Student: The target is a DUF2513 domain-containing protein from Rhodobacterales, or possibly one domain of it. Its sequence is: MAAWQRDIDEIRKLLLEIEAGRGGYCTLPQAAAAAMMLPLDGCLPEAGARKLAYHLELLESAGFARFSRLAGGNWVVHGLTWAGHEFLDNIRCDNAWGAAKDRREALGGFSMAILAELARDLMRARAFAAGG

The starting binder is an antibody Fv: VH: QVQLVQSGAEVKKPGSSVKVSCKASGYAFTYSSISWVRQAPGQGLEWIGGIDVRNDKTNYNAKFQGRVTITVDKSTTTAYMELSSLRSEDTAVYFCARLVFLYYTTKLDVWGQGTTVTVSS VL: DIQMTQSPSSLSASVGDRVTITCKASQSVIFVLAWYQQKPGKAPKFLIYAASKLASGVPDRFSGSGSGTDFTLTISSLQPEDFATYFCQQLLDEPLTFGQGTKLEIK

Modelled complex:
């Protein structure tokens, strides 16, 4: 399968975790930790570690979260930025997020920014229609 | 057994240079970082700098910038710290230590035995 | 540079005492702080990481606490082998600075 695609559910999961107070992430693969004679708890297998690192780099480059990158693939979380909070608020509702993803798939894909706007619009429409 | 073994004591004249070695064993050296720390007689610990062994990236305390060079030889799993333009206040015990990562933090978990460098005329 | 200030600089205590040593950072280090024990003529020994987690083989009479800028090392019941100098170190931002040390002496 494709090695490095943005996983939109991973991005949402990470943003929610950071908002909830997650202090850090370990991207050191289990094999590297074992080779260094370190405990393996908190480390992922190679593929999972690379996927996590990729998405943390995306969140950082997008300006959604701030981190301190320590050597050896350790990321200390400072928190979400204003932009990160705004993006998450647009995509946090499970039903609206699901509907927005379904539309993205049906249309052959579109940017994460458009996906977030669609999710916000669907959430807004539900709030006005239901009244509760 | 994870171990760092340093070279022996040195006596140097002011203005000269010293190069201390730090031989690592018992673990995969290339996945680690090595830090150098010194301690003047009766004083506290002072971080000099470090090197990420994997990519040879160095970082130095600004106090030593321009006088210190940290290198590694991956084939011998040995780190080196060279300090130039020595002064009497550089008299200290110099330690190497392994910088490693656990639970989203770093630590100097294994230390060398120390190398005494004495700078006197 | 992040300054690390320890208190007290030295203290005298008796076997069995509860001892508290503090470490204050000039700016937040979140929880990226370690504690070390050093006996005369020896290399420092790693005690605590991430402010509060004990290194392997460290007796449970040692504990660490704190976050942000204020950190504490506590020895709940002092033993003869605990007389040493203790250092904190922040590992968030280079240079990876140490506190000046706290010398713990037998009374």
């Amino acid at each position: 399968m494709a090695a490095w695609q943005r996983d939109i559910d991973e991005i949402r999961k990470l943003l929610l975790e950071i908002e909830a107070g997650r202090g850090g992430y370990c991207t050191l693969p289990q094999a590297a930790a074992a080779a260094m004679m370190l405990p393996l708890d908190g480390c992922l297998p190679e593929a999972g570690a690379r996927k996590l690192a990729y998405h943390l780099e995306l969140l950082e480059s997008a300006g959604f979260a701030r981190f301190s990158r320590l050597a050896g693939g350790n990321w200390v979380v400072h928190g979400l930025t204003w932009a990160g909070h705004e993006f998450l608020d647009n995509i946090r509702c499970d039903n609206a997020w699901g509907a927005a993803k379904d539309r993205r798939e049906a249309l052959g894909g579109f940017s994460m920014a458009i996906l977030a706007e669609l999710a916000r619009d669907l959430m807004r429409a539900r709030a006005f229609a239901a009244g509760g | 057994q994870v171990q760092l073994v340093q070279s022996g004591a040195e006596v140097k004249k002011p203005g000269s240079s010293v190069k201390v070695s730090c031989k690592a064993s018992g673990y995969a050296f290339t996945y680690s970082s090595i830090s150098w720390v010194r301690q003047a007689p009766g004083q506290g610990l002072e971080w000099i700098g470090g090197i990420d062994v994997r990519n040879d990236k160095t970082n130095y305390n600004a106090k030593f910038q321009g006088r210190v060079t940290i290198t590694v030889d991956k084939s011998t799993t040995t780190a080196y710290m060279e300090l130039s333009s020595l002064r009497s206040e550089d008299t200290a015990v110099y330690f190497c230590a392994r910088l490693v990562f656990l639970y989203y933090t770093t630590k100097l978990d294994v230390w060398g035995q120390g190398t005494t460098v004495t700078v006197s005329s | 540079d992040i300054q690390m200030t320890q208190s007290p600089s030295s203290l005298s205590a008796s076997v069995g005492d509860r001892v508290t040593i503090t470490c204050k950072a000039s700016q937040s280090v979140i929880f990226v702080l370690a504690w070390y024990q050093q006996k005369p003529g020896k290399a420092p020994k790693f005690l605590i990481y991430a402010a509060s987690k004990l290194a392997s083989g460290v007796p449970d009479r040692f504990s660490g606490s704190g976050s942000g800028t204020d950190f504490t090392l506590t020895i709940s019941s002092l033993q003869p082998e605990d007389f040493a100098t203790y250092f904190c170190q922040q590992l968030l931002d280079e240079p990876l600075t140490f506190g000046q040390g706290t010398k713990l002496e037998i009374k």

What is the site like?

Tutor: It combines a helix and adjoining loop rich in nonpolar residues, including A35, M36 and L38, with strands and loops bearing Y25, L70, N74 and V76. All the structures and binding effects we discuss are computed, not measured. Numbering is sequential along each chain, with no antibody scheme. Binder residues carry VH or VL, and the rest are the target's. Each variant is made from and compared with the reference, the best design so far.

Student: What does V to A at position 100 of VH do?

Tutor: It is predicted to improve binding and becomes the reference. The starting design has no reliably modelled placement on the target, so there are no old contacts to compare. VH A100, in CDR-H3, only grazes L38. A smaller side chain may let the loop settle, but that is an inference.

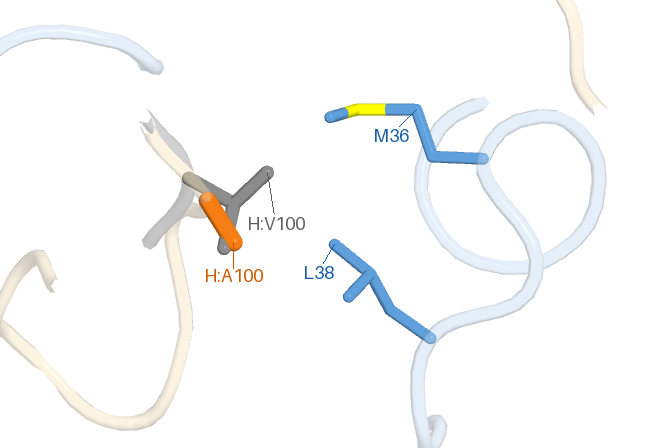
VH V to A at position 100 beside target M36 and L38, with old side chains gray, new ones orange and target residues blue. These views use one predicted model apiece and draw its polar contacts as dashes; the text goes by what most predictions agree on, which may be fewer bonds.

Student: And G to R at position 26 of VH?

Tutor: It ranks about the same, so the reference stays. Glycine and arginine alike just brush M37 from this CDR-H1 position, and the added charge finds no partner.

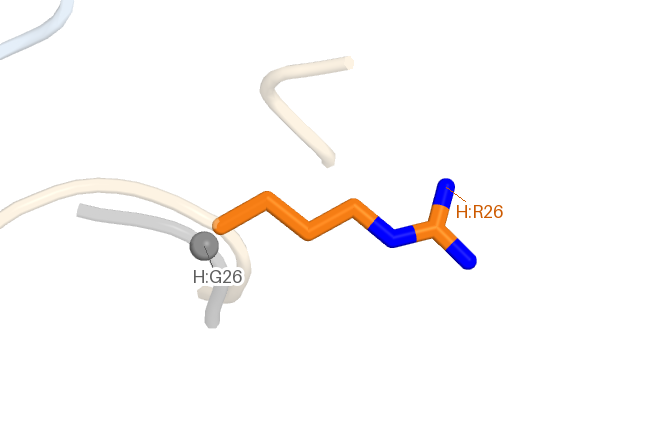
VH G to R at position 26, with no target residue near enough to draw.

Student: What about I to F at position 30 of VL?

Tutor: This variant ranks higher and is carried forward. Both side chains rest against V76 and H78 from CDR-L1, while elsewhere VH T105 gains a backbone hydrogen bond to N74. Since the local partners are unchanged, the benefit may be indirect.

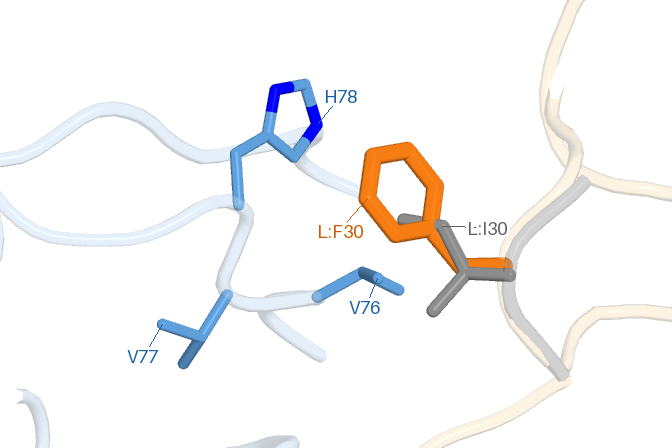
VL I to F at position 30, with target V76, V77 and H78.

Student: How does Y to F at position 104 of VH fare?

Tutor: It is predicted to be harmless, but isn't kept. VH Y104, in CDR-H3, hydrogen-bonds to R22 and lies against G24, Y25 and C26. Phenylalanine lacks the hydroxyl and loses R22 and C26, while keeping G24, Y25 and a backbone hydrogen bond to N74. The hydroxyl therefore seems dispensable.

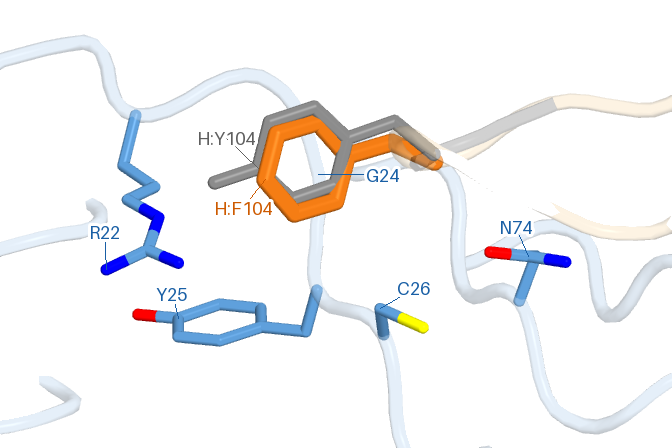
VH Y to F at position 104, with target R22, G24, Y25, C26 and N74.

Student: And S to D at position 33 of VH?

Tutor: Predicted binding hardly changes, and serine stays. This CDR-H1 residue only skims A71 in either form, so the carboxylate apparently has little to engage.

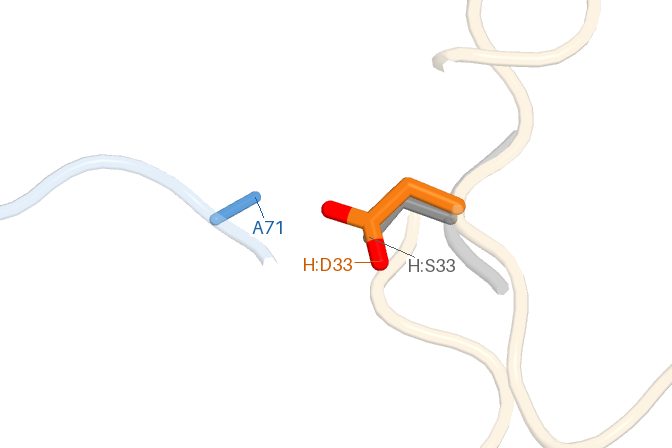
VH S to D at position 33, beside target A71.

Student: Suppose VH takes both Y to F at position 103 and T to N at position 105?

Tutor: The pair is predicted to impair binding and is dropped. VH F103 keeps the tyrosine's packing against D41 and G42 and adds a backbone hydrogen bond to N74. However, VH N105 loses the threonine's backbone bond to N74 and scarcely reaches it. That loss could matter, but this variant cannot separate the two CDR-H3 swaps.

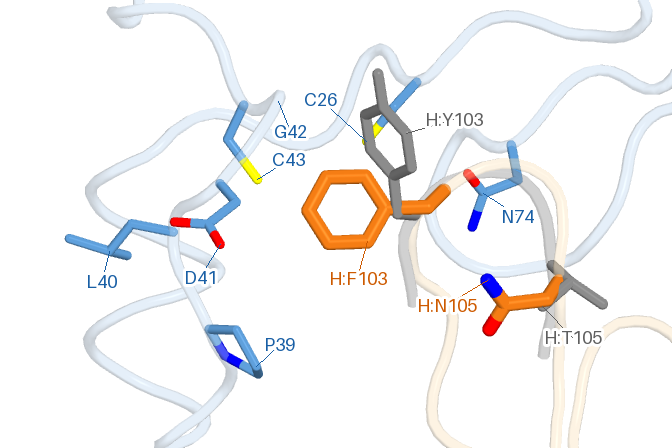
VH Y to F at position 103 and T to N at position 105, with target residues including D41, G42 and N74.

Student: What about Y to R at position 103 of VH, alone?

Tutor: It ranks level with the reference, which stands. Arginine gives up G42 but still lies against D41 and forms a salt bridge with it. Exposed charges must shed water to pair, which may be why the trade comes out even.

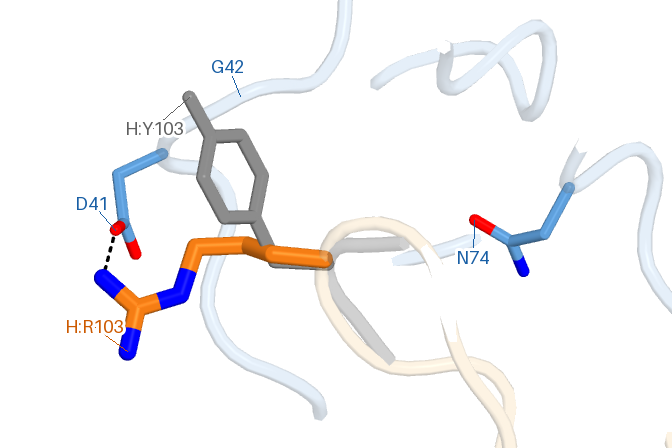
VH Y to R at position 103, with target D41, G42 and N74.

Student: What happens with T to N at position 106 of VH?

Tutor: The variant is predicted to bind more tightly and becomes the reference. Threonine sits against L70 and A71. Asparagine keeps L70 and hydrogen-bonds to both N74 and the backbone of A71. Its amide can donate and accept hydrogen bonds, which plausibly suits these polar groups. Elsewhere, VH A100 now nestles against L38, while VL V32 leaves L70.

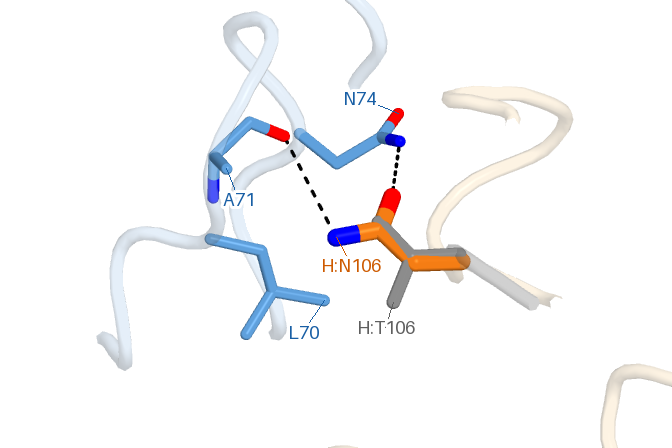
VH T to N at position 106, with target L70, A71 and N74.

Student: And next door, T to H at position 105 of VH?

Tutor: It underperforms in silico, so threonine stays. The backbone bond to N74 survives, and VH Y104 even gains packing there, so the contacts don't explain the drop. Both variants replacing VH T105 rank lower, hinting that its small, branched side chain suits the loop, though only this one isolates the position.

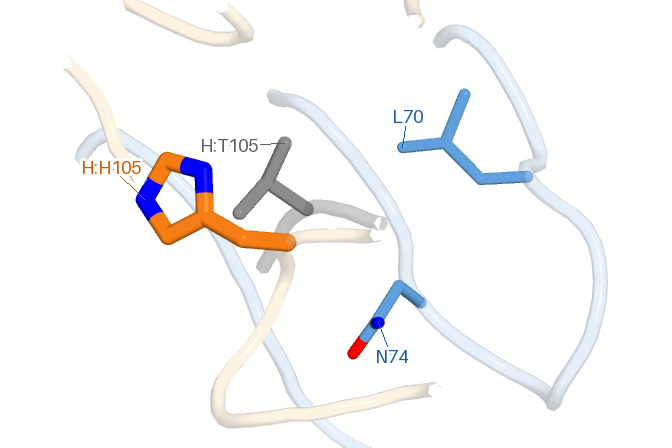
VH T to H at position 105, with target L70 and N74.

Student: How about L to M at position 102 of VH?

Tutor: That swap is predicted to be harmless and is left behind. Either nonpolar side chain leans on P39. VH Y103 picks up a hydrogen bond to D41, without evident benefit.

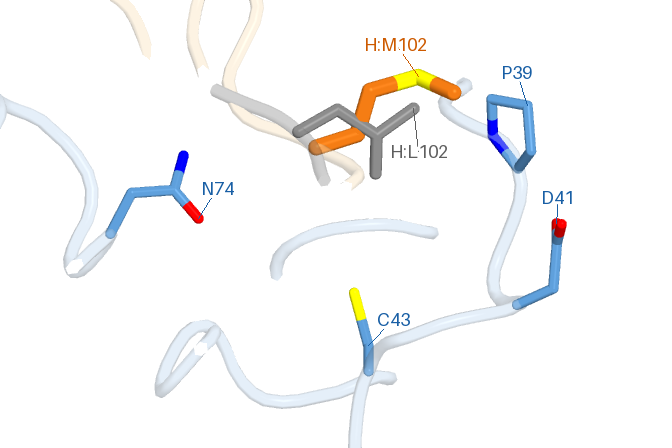
VH L to M at position 102, with target P39, D41, C43 and N74.

Student: What if VH has F to P at position 101 together with K to A at position 107?

Tutor: This variant outperforms the reference in silico, and both swaps are kept. VH F101 contacts M36, A71 and G72; proline gives up A71 and adds the nonpolar L28 and L38. VH position 107 makes no lasting target contact in either form. VH Y104 gains G42 and VL L92 gains S68, while VH Y104 and VH N106 lose their hydrogen bonds to N74 and VL F31 leaves V76. Proline may fit the hydrophobic patch and stiffen CDR-H3, but neither swap can be credited alone.

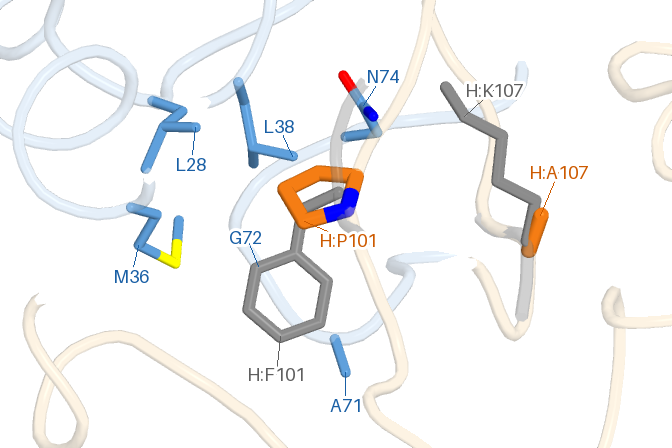
VH F to P at position 101 and K to A at position 107, with target L28, M36, L38, A71, G72 and N74.

Student: And Y to L at position 31 of VH?

Tutor: The ranking is much the same, so tyrosine remains. From CDR-H1 it covers A32, A35 and M36 on the target's helix. Leucine holds A32 and M36, which seems sufficient, even with VL L92 slipping off S68.

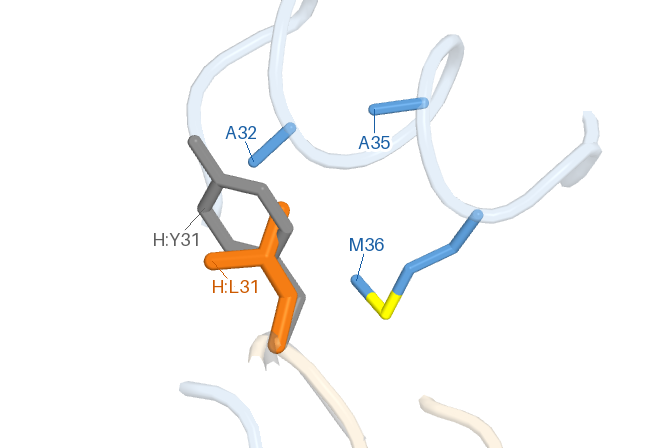
VH Y to L at position 31, with target A32, A35 and M36.

Student: What does F to S at position 30 of VL do?

Tutor: It is predicted to be harmless, though phenylalanine stays. The ring's packing against V76 and H78 shrinks to a faint touch on V76, while VL L92 gains H78, perhaps compensating. So although phenylalanine ranks above isoleucine in an earlier background, this reference doesn't seem to need a large side chain here.

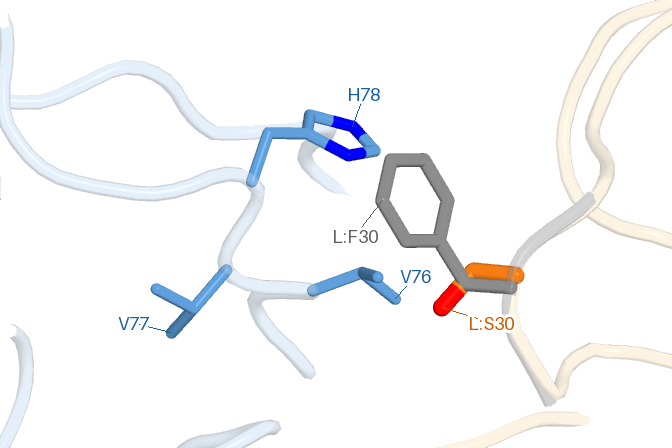
VL F to S at position 30, with target V76, V77 and H78.

Student: How does L to I at position 91 of VL compare?

Tutor: It ranks about equally and isn't adopted. Both isomers, in CDR-L3, only graze L70. Elsewhere VH Y103 gains packing against D41, and VH Y104 loses G42.

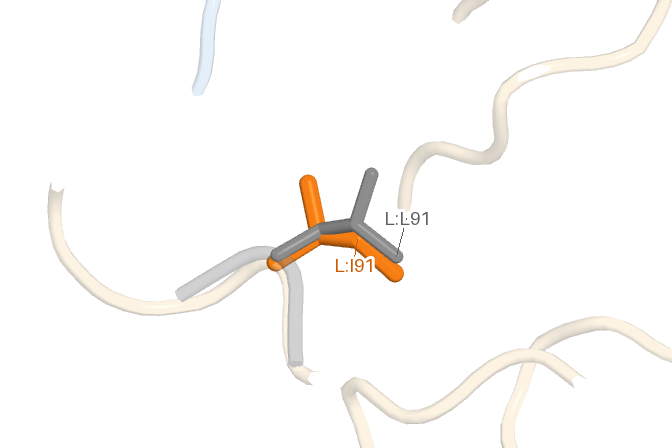
VL L to I at position 91, with no target residue near enough to draw.

Student: And L to I at position 92 of VL?

Tutor: Predicted binding holds steady, and leucine stays. Both side chains meet S68 and V76, suggesting that either branching pattern fits. VL F31 also regains V76.

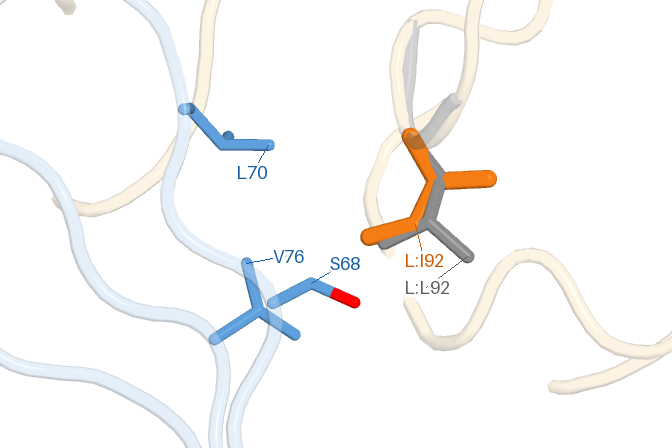
VL L to I at position 92, with target S68, L70 and V76.

Student: What about Y to L at position 27 plus R to Y at position 98, both in VH?

Tutor: The variant is predicted to bind far more weakly and is discarded. VH Y27, in CDR-H1, presses against M36, whereas leucine merely brushes A35. VH R98, at the base of CDR-H3, hydrogen-bonds to the backbone of M36, whereas tyrosine offers only packing. VH A28 loses its backbone-to-backbone bond with A35, VH Y31 loses A35, and VH V2 loses M37. New contacts from VH A28 to M36, VH Y103 to D41 and VH Y104 to N74 don't compensate. The hold on the helix appears disrupted, though each swap's share is unclear.

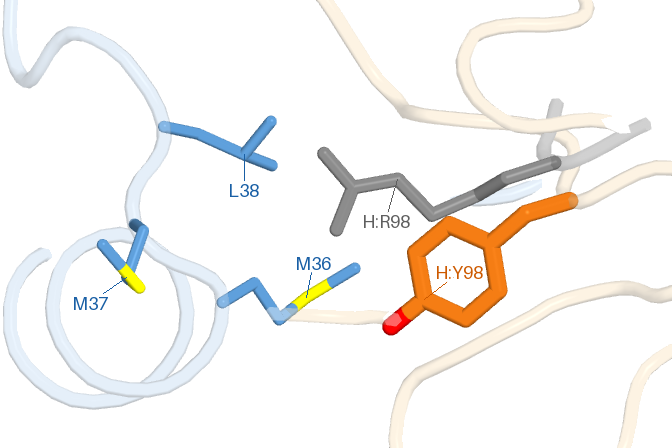
VH R to Y at position 98, with target M36, M37 and L38.

Student: And R to F at position 98 of VH, by itself?

Tutor: It is predicted to be harmful, so arginine stays. Phenylalanine lies against M36 and L38, but its ring cannot supply the hydrogen bond to the M36 backbone. VH A100 loses L38 and VH Y104 loses R22 and G42, although VH Y104 and VH N106 regain bonds to N74. Backbone carbonyls at a helix end often welcome a positively charged donor, which could explain why both variants with an aromatic replacement rank lower.

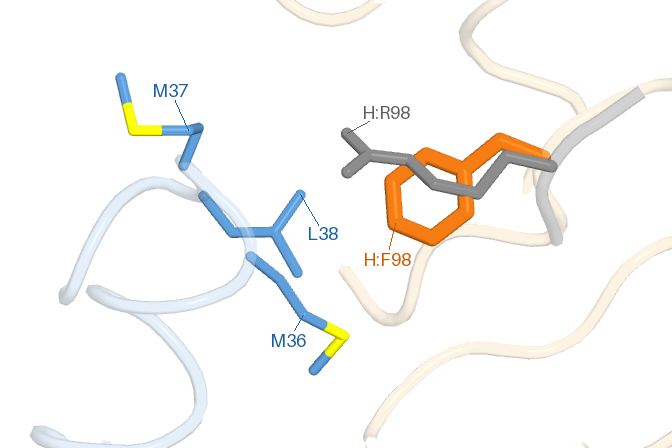
VH R to F at position 98, with target M36, M37 and L38.

Student: Which design is best overall?

Tutor: The one carrying VH A100, VH P101, VH N106, VH A107 and VL F30. It ranks far higher than the start, and its interface is predicted with confidence. Its sequence is: VH: QVQLVQSGAEVKKPGSSVKVSCKASGYAFTYSSISWVRQAPGQGLEWIGGIDVRNDKTNYNAKFQGRVTITVDKSTTTAYMELSSLRSEDTAVYFCARLAPLYYTNALDVWGQGTTVTVSS VL: DIQMTQSPSSLSASVGDRVTITCKASQSVFFVLAWYQQKPGKAPKFLIYAASKLASGVPDRFSGSGSGTDFTLTISSLQPEDFATYFCQQLLDEPLTFGQGTKLEIK

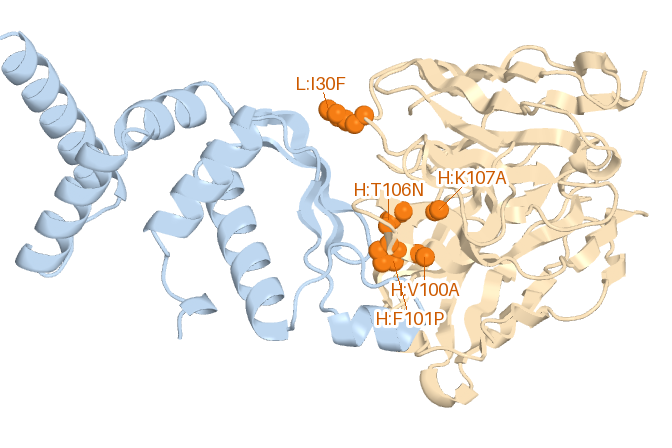
The whole final complex, with the target pale blue, the binder pale orange and side chains that differ from the start as orange spheres.

Student: So what does this target want from a binder?

Tutor: The predictions favor nonpolar packing around M36 and L38, secured by hydrogen bonds to the target's backbone. That means arginine's donor group at VH 98, a small residue at VH 100, and proline at VH 101 paired with alanine at VH 107. VH Y27, VH A28 and a bulky residue at VH 31 cover the helix.

Across the strands, they favor an aromatic ring at VH 104, threonine at VH 105 beside N74, and an amide at VH 106 reaching the A71 backbone. VL F30 and VL L92 cover V76, with some tolerance for substitution.

They disfavor aromatics at VH 98, especially tyrosine combined with leucine at VH 27. They also disfavor histidine at VH 105, or asparagine there together with phenylalanine at VH 103. Added charges at VH 26, VH 33 or VH 103 bring no predicted gain.